# Engineering a nanobody against nucleoside diphosphate kinase regulator

The target is the nucleoside diphosphate kinase regulator of Gammaproteobacteria.

Target sequence: MNLEPEIFICETDYDQLNSFLSRQASNQDIHLLMAELDRAEIIPTNEMPDNVVRMYSEVTFTVSTTGKTFSAQLVYPNEVSSRDTISILSPVGSALLGLSVGQSIEWPLSIDRRTLVKIENVNNSHIDK

Starting nanobody, numbered sequentially along the chain: QVQLVESGGGLVQAGGSLTLSCVASGRTSGIVDMGWFRQAPGKEREFVAAINLFFDDKNYADSVKGRFTISRDDAKNTVYLQMNSLKPEETAVYYCAALLRRPDGRRGSFDTYWGQGTQVTVSS

In silico complex, binder last:
């Protein structure tokens, strides 16, 4: 039984992410992203559903316990500019990659308390296929 | 690996105030949540306060709401606990805790790291 959700990553993102990782000094932040890539199902970019989080997706998600809604674009670390962007190397960013609208992941509020982070919307219309 | 170092504990009279600090070092970019627990002699460790570092959500035990405030300084990798109107029963060792996503683990898997603790003594 697999306790983790299945995720999909298009070939374009997989290749670009691996190229990016090959240029980074080895550290635990890149290991977090490498582990996500190792678990991903890789599909042709032209077959990638529009509702899946990709690199450069504009993602809207909700924290269920507080009802707060967040919107940000998933980017590479050198492209982070404000709270409107999330680094792919961040704990949140690496966890969002490959999720579909309607999927949720568990996230901590504290050591003893968890919430769900639910993907409400993914806008990929600005990304070339 | 993260290392957490608490400071700011000490002796204070009932009704007084203290500010605790917790400085994180090591793999700090992987931290998702930081908080405070306390353990009085002969009692189990209990939750005091926590802050989610991305969502900025703050959570408090009912017994401290309105008197304690958790805050952070990301530039210093530091979390603070401002404790006002302290009561003698709040005498305890206060521990900083951090949750990190496992670098090679499953999504939703987190490791907990603890500091060594700082003594807070509230006298009558």
């Amino acid at each position: 039984m697999n306790l983790e959700p299945e995720i999909f990553i298009c070939e374009t993102d997989y290749d670009q992410l691996n190229s990016f990782l090959s240029r980074q000094a080895s550290n635990q932040d890149i290991h977090l992203l490498m582990a996500e890539l190792d678990r991903a199902e890789i599909i042709p970019t032209n077959e990638m559903p529009d509702n899946v989080v990709r690199m450069y997706s504009e993602v809207t998600f909700t924290v269920s316990t507080t009802g707060k809604t967040f919107s940000a674009q998933l980017v590479y670390p050198n492209e982070v500019s404000s709270r409107d962007t999330i680094s792919i190397l961040s704990p949140v960013g690496s966890a969002l990659l490959g999720l579909s609208v309607g999927q949720s992941i568990e996230w901590p509020l504290s050591i003893d308390r968890r919430t769900l982070v639910k993907i409400e919307n993914v806008n990929n219309s600005h990304i070339d296929k | 690996q993260v290392q957490l170092v608490e400071s700011g504990g000490g002796l204070v009279q009932a009704g007084g105030s203290l500010t605790l600090s917790c400085v994180a070092s090591g793999r700090t970019s992987g931290i998702v949540d930081m908080g405070w627990f306390r353990q009085a002699p002969g009692k189990e460790r209990e939750f005091v306060a926590a802050i989610n570092l991305f969502f900025d959500d703050k959570n408090y035990a009912d017994s401290v709401k309105g008197r304690f405030t958790i805050s952070r300084d990301d530039a210093k990798n530091t979390v603070y606990l401002q404790m006002n109107s302290l009561k003698p029963e709040e005498t305890a060792v206060y521990y900083c805790a951090a949750l990190l996503r496992r670098p090679d683990g499953r999504r939703g898997s987190f490791d907990t790291y603890w500091g060594q603790g700082t003594q807070v003594t509230v006298s009558s």

All structures and effects on binding are computed from a model's assessment of the predicted interface, not measured.

## CDR3 and the surface around target Trp107

The starting nanobody is the first template. Mutant F55M+N59F+R101N+R107S alters CDR2 and CDR3, and its predicted binding is greatly reduced. In the template, Phe55 lies among target Phe61, Val63, Phe70, Trp107 and Val117. Binder Arg101 and Arg107 both form salt bridges with target Glu36 and hydrogen bonds to the target backbone, whereas Asn59 hardly participates. The mutant cannot be placed reliably on the target. Losing the aromatic ring and the arginines is a plausible cause, but their effects cannot be separated.

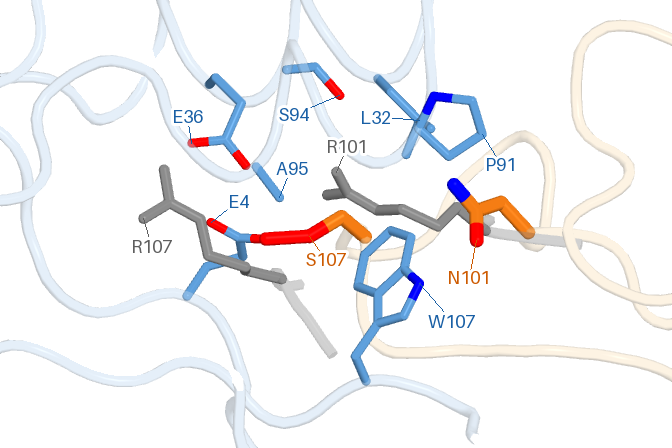
R107S and R101N, with old side chains in gray, new ones in orange, and target residues including Glu36, Pro91 and Trp107 in blue. Here and below, any dashes link polar atoms that lie close in one sampled model; a bond that most other predictions lack is treated as absent in the text.

T112L, in CDR3, leaves predicted binding essentially unchanged. Leucine meets target Ile111 as threonine does, while binder Trp114 loses its contact with that residue. The larger side chain seems to redistribute packing without a net gain, and the template stays.

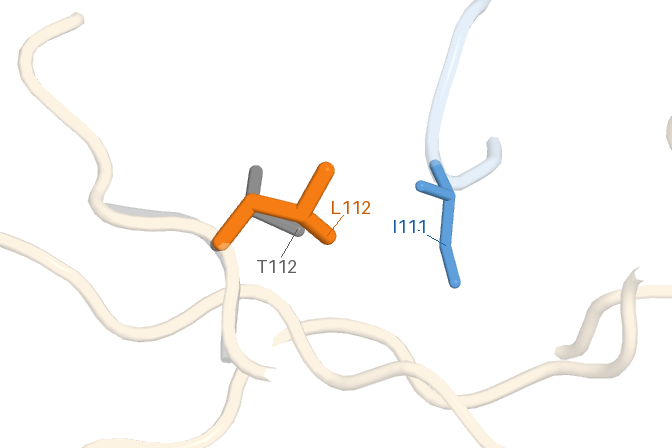
T112L beside target Ile111.

With F110Y, also in CDR3, predicted binding is reduced. Phe110 rests against target Trp107 and Pro108, but tyrosine keeps only the proline contact, and binder Arg101 stops packing against target Pro91 and Trp107. The added hydroxyl may be hard to accommodate in this nonpolar cluster.

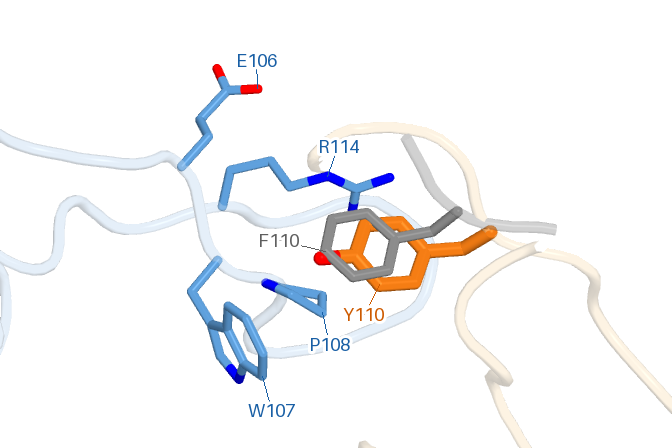
F110Y near target Trp107 and Pro108.

Predicted binding is about the same after the CDR3 mutation R106Y. Arginine lies against target Glu4, which tyrosine only grazes, so this contact appears to contribute little.

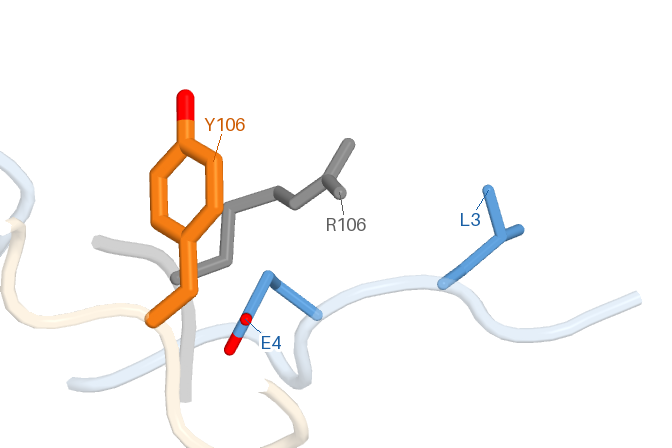
R106Y with target Leu3 and Glu4.

G30N+L99T+R101G+F110L, spanning CDR1 and CDR3, sharply reduces predicted binding, and no dependable complex emerges. Gly30 has little contact to lose, but the template's Leu99, Arg101 and Phe110 together cover target Leu32, Pro91, Trp107, Pro108, Ser110 and Ile111. Shrinking these side chains probably removes much of the central packing, along with the polar bonds of Arg101.

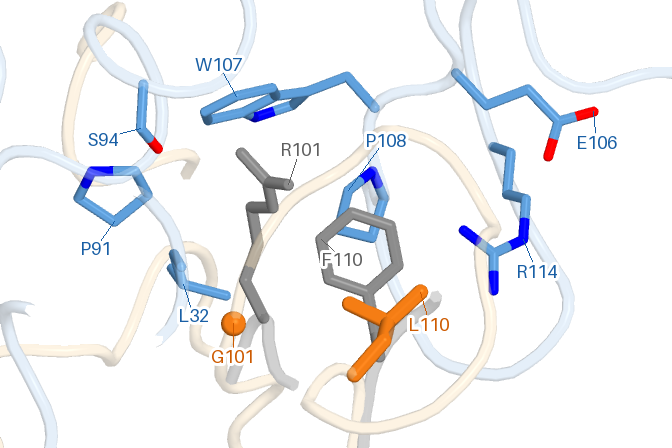
R101G and F110L with target residues including Leu32, Pro91, Trp107 and Pro108.

## CDR1, CDR2 and the target segment from Pro108 to Ile111

Still on the starting template, A50H+N52W+D57E+L99M leaves predicted binding effectively unchanged. In CDR2, Trp52 preserves the asparagine's hydrogen bond to the backbone of target Pro108 and adds packing against target Val63, Pro108, Leu109 and Thr115. His50 bonds to the backbone of target Leu109, and Glu57 retains the salt bridge to target Lys68. However, binder positions 47, 50 and 99 all lose contact with target Ser110, which may offset these gains. The mutant is not kept.

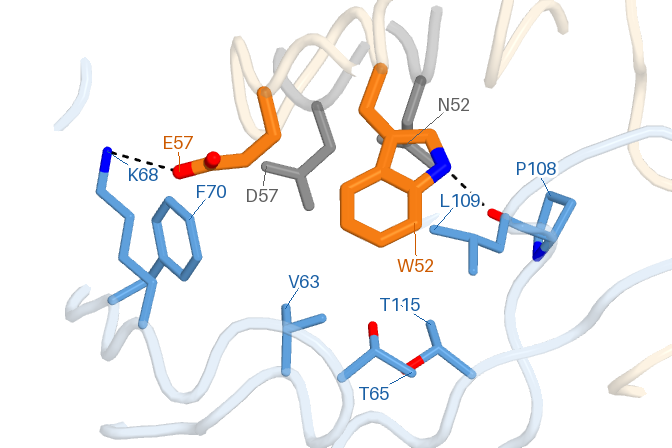
N52W and D57E near target Val63, Lys68, Pro108 and Leu109.

For G30H+F54L+R106Y+R107Y, which involves every CDR, predicted binding is greatly reduced, and the model finds no convincing placement. In the template, Phe54 sits against the hydrophobic target residues Phe61, Ile86 and Val92, while Arg107 pairs with target Glu36. Leucine offers less surface, and tyrosine has no positive charge. Since R106Y alone is tolerated, F54L and R107Y are likelier causes, although a bulky histidine at position 30 could also contribute.

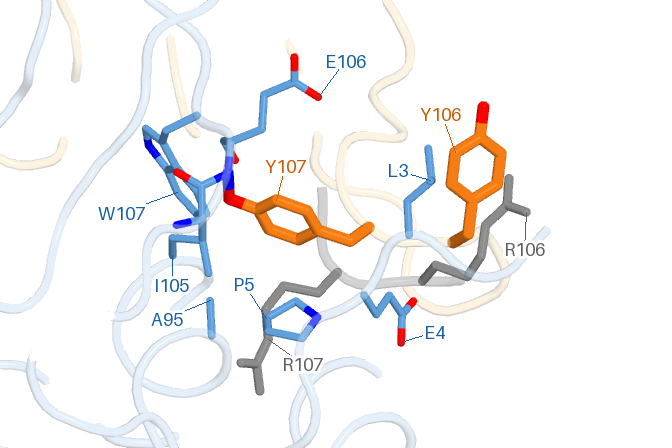
R107Y and R106Y with target residues including Glu4, Ala95 and Trp107.

D33V, in CDR1, greatly improves predicted binding. Aspartate only skirts target Pro108, Leu109 and Ser110, whereas valine settles against target Ser110 and Ile111. This segment offers no positive partner for a carboxylate, so a small hydrophobic residue probably adds packing while avoiding the cost of partly burying a charge. This mutant becomes the template.

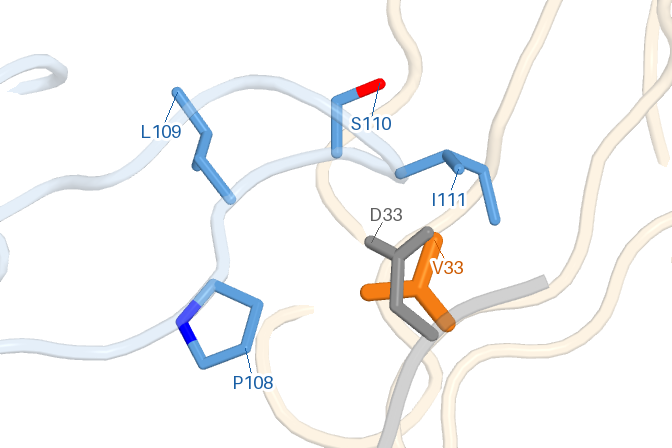
D33V beside target Pro108, Leu109, Ser110 and Ile111.

Predicted binding is strongly reduced by V32I+V33W+D57N+N59K, in CDR1 and CDR2. Trp33 spans target residues 108 to 111, Ile32 reaches target Trp107, and Lys59 meets target Ser110. Yet Asn57 gives up the salt bridge to target Lys68, Asn52 loses its hydrogen bond, and Phe54 leaves target Phe61. The large indole may displace CDR2, or the lost charge may matter. Extra contacts in one place evidently do not guarantee a better interface.

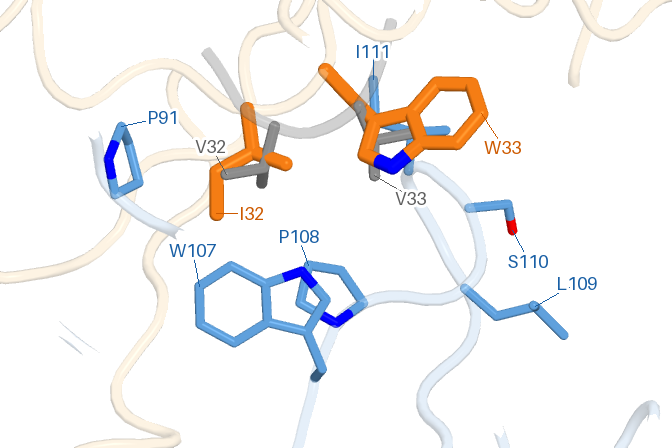
V33W and V32I with target Pro91 and the segment from Trp107 to Ile111.

When F110Y is made on the Val33 template, predicted binding is again reduced. As before, both position 110 and binder Arg101 lose contact with target Trp107, which strengthens the inference that packing around this tryptophan matters.

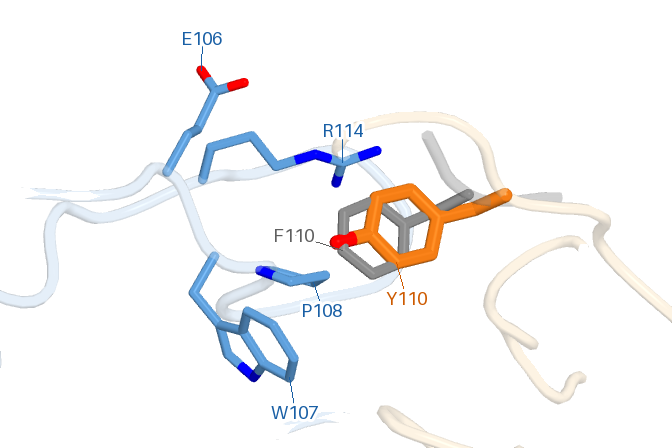
F110Y with target Glu106, Trp107, Pro108 and Arg114.

## The rim and the helix around target Leu32

G30L+D57E+G108P+T112L changes all three CDRs, and predicted binding is improved. Where the glycines made little contact, Leu30 reaches target Leu32 and binder Pro108 meets target Trp107. Proline may also stiffen CDR3. Glu57 keeps the salt bridge to target Lys68 while extending to target Thr66, and Leu112 closes on target Ile111. The gain comes even though binder Arg107 loses its salt bridge to target Glu36. No single mutation can be credited, and all four enter the template.

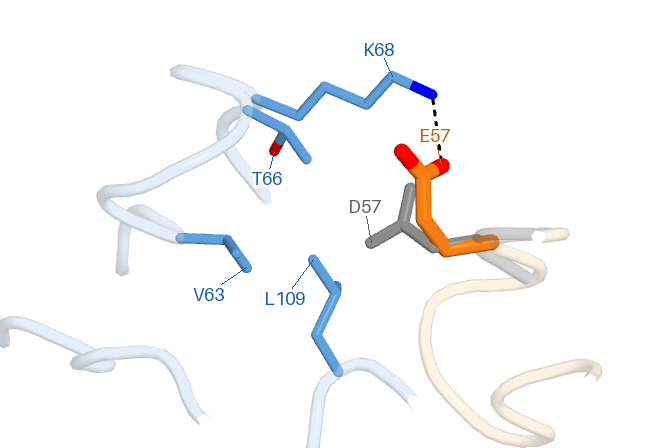
D57E near target Val63, Thr66, Lys68 and Leu109.

P103V, in CDR3, makes no appreciable difference to predicted binding. Proline and valine are both compact and nonpolar, and each lies against target His31 and Leu32. The template retains proline.

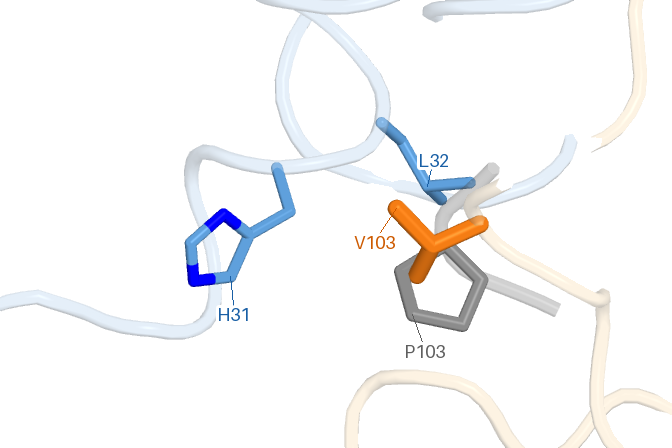
P103V beside target His31 and Leu32.

Mutant G35N+E57D+L99G+F110L shows reduced predicted binding. Asn35 in CDR1 gains a hydrogen bond to the backbone of target Ile111, and Asp57 still pairs with target Lys68, although it no longer reaches Thr66. In CDR3, Gly99 gives up contact with target Pro108 and Ile111, and Leu110 misses target Trp107. The lost packing plausibly outweighs the new polar bond.

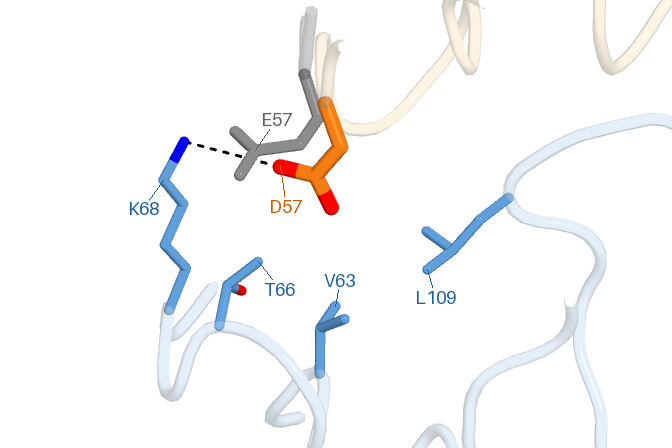
E57D near target Thr66, Lys68 and Leu109.

With N52M+R102V+P103V+F110Y, in CDR2 and CDR3, predicted binding is improved, and the mutant becomes the template. Met52 trades a hydrogen bond for nonpolar contact with target Leu109. Val103 now reaches target Ala35 as well as His31 and Leu32, while Val102, like the arginine before it, only brushes the helix. Tyr110 still misses target Trp107, but binder Val32 gains contact there and may compensate. On earlier or identical backgrounds, F110Y alone is unfavorable and P103V alone is neutral, so the benefit presumably comes from the other mutations or from the combination.

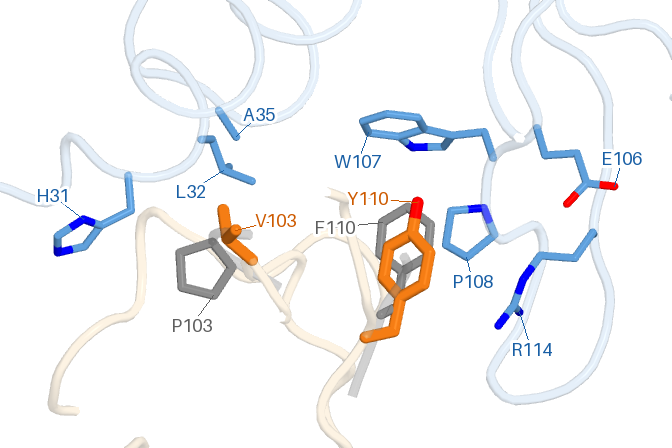
P103V and F110Y with target residues including His31, Leu32, Ala35 and Trp107.

After L30V in CDR1, predicted binding is practically unchanged. Leu30 now lies against target Asp29, and the shorter valine makes the same contact. Leucine stays.

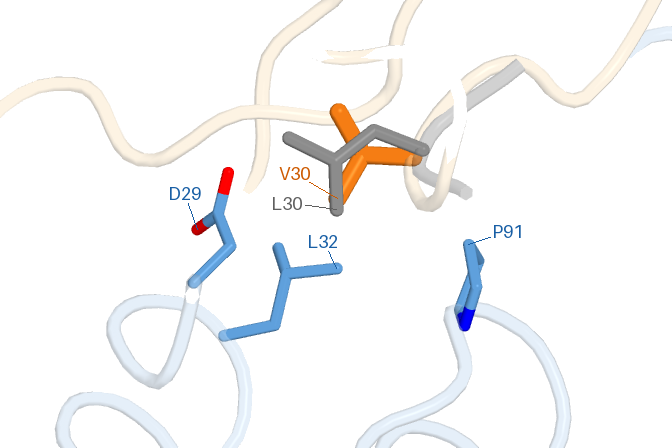
L30V near target Asp29, Leu32 and Pro91.

R107H, in CDR3, also leaves predicted binding about the same and is not kept. In this template Arg107 merely grazes target Glu4, and histidine is similarly loose beside target Met1. A position that was extensively engaged at the start appears to have become peripheral.

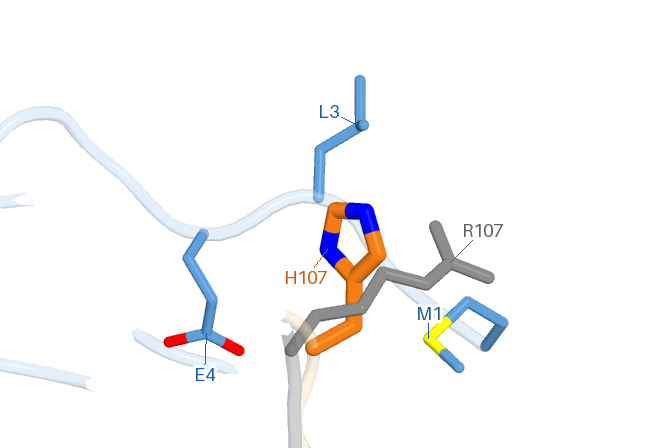
R107H with target Met1, Leu3 and Glu4.

## The whole interface

The best design carries G30L+D33V+N52M+D57E+R102V+P103V+G108P+F110Y+T112L. Its interface is modelled with confidence, and its predicted binding is greatly improved over that of the starting nanobody.

Final sequence: QVQLVESGGGLVQAGGSLTLSCVASGRTSLIVVMGWFRQAPGKEREFVAAIMLFFDEKNYADSVKGRFTISRDDAKNTVYLQMNSLKPEETAVYYCAALLRVVDGRRPSYDLYWGQGTQVTVSS

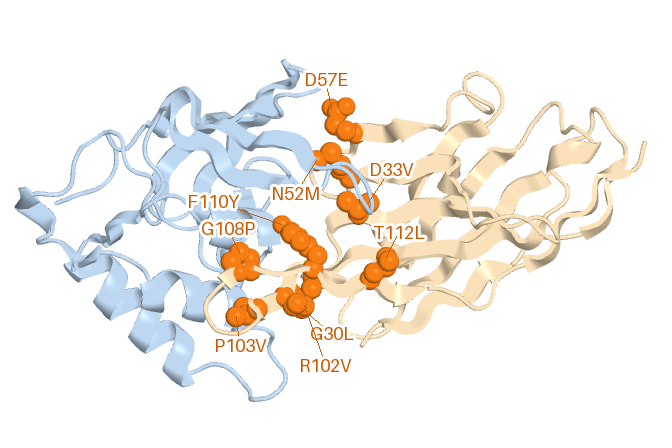
The final complex, with the target in pale blue, the binder in pale orange and side chains that differ from the start as orange spheres.

The predictions favor a largely hydrophobic grip on the target segment from Trp107 to Ile111. The clearest preference is for a small nonpolar residue, valine, at binder position 33, accompanied by Val32, Phe37, Met52, Leu99 and Leu112. Aromatic Phe54 and Phe55 cover the patch around target Phe61, and the long Arg101 side chain lies across target Leu32, Pro91 and Trp107. These three appear worth preserving, although they are only mutated alongside other positions. At the rim, the favored designs have an acidic residue at position 57 facing target Lys68 and a compact nonpolar one at 103 against the helix. Binder positions 30, 106 and 107 can tolerate substitution when their contacts are light.

The predictions disfavor aspartate at position 33, and tyrosine at 110 as a lone mutation. They also disfavor combinations that remove the CDR2 aromatic rings, cut back Leu99 or Arg101, or put tryptophan at 33 while neutralizing position 57.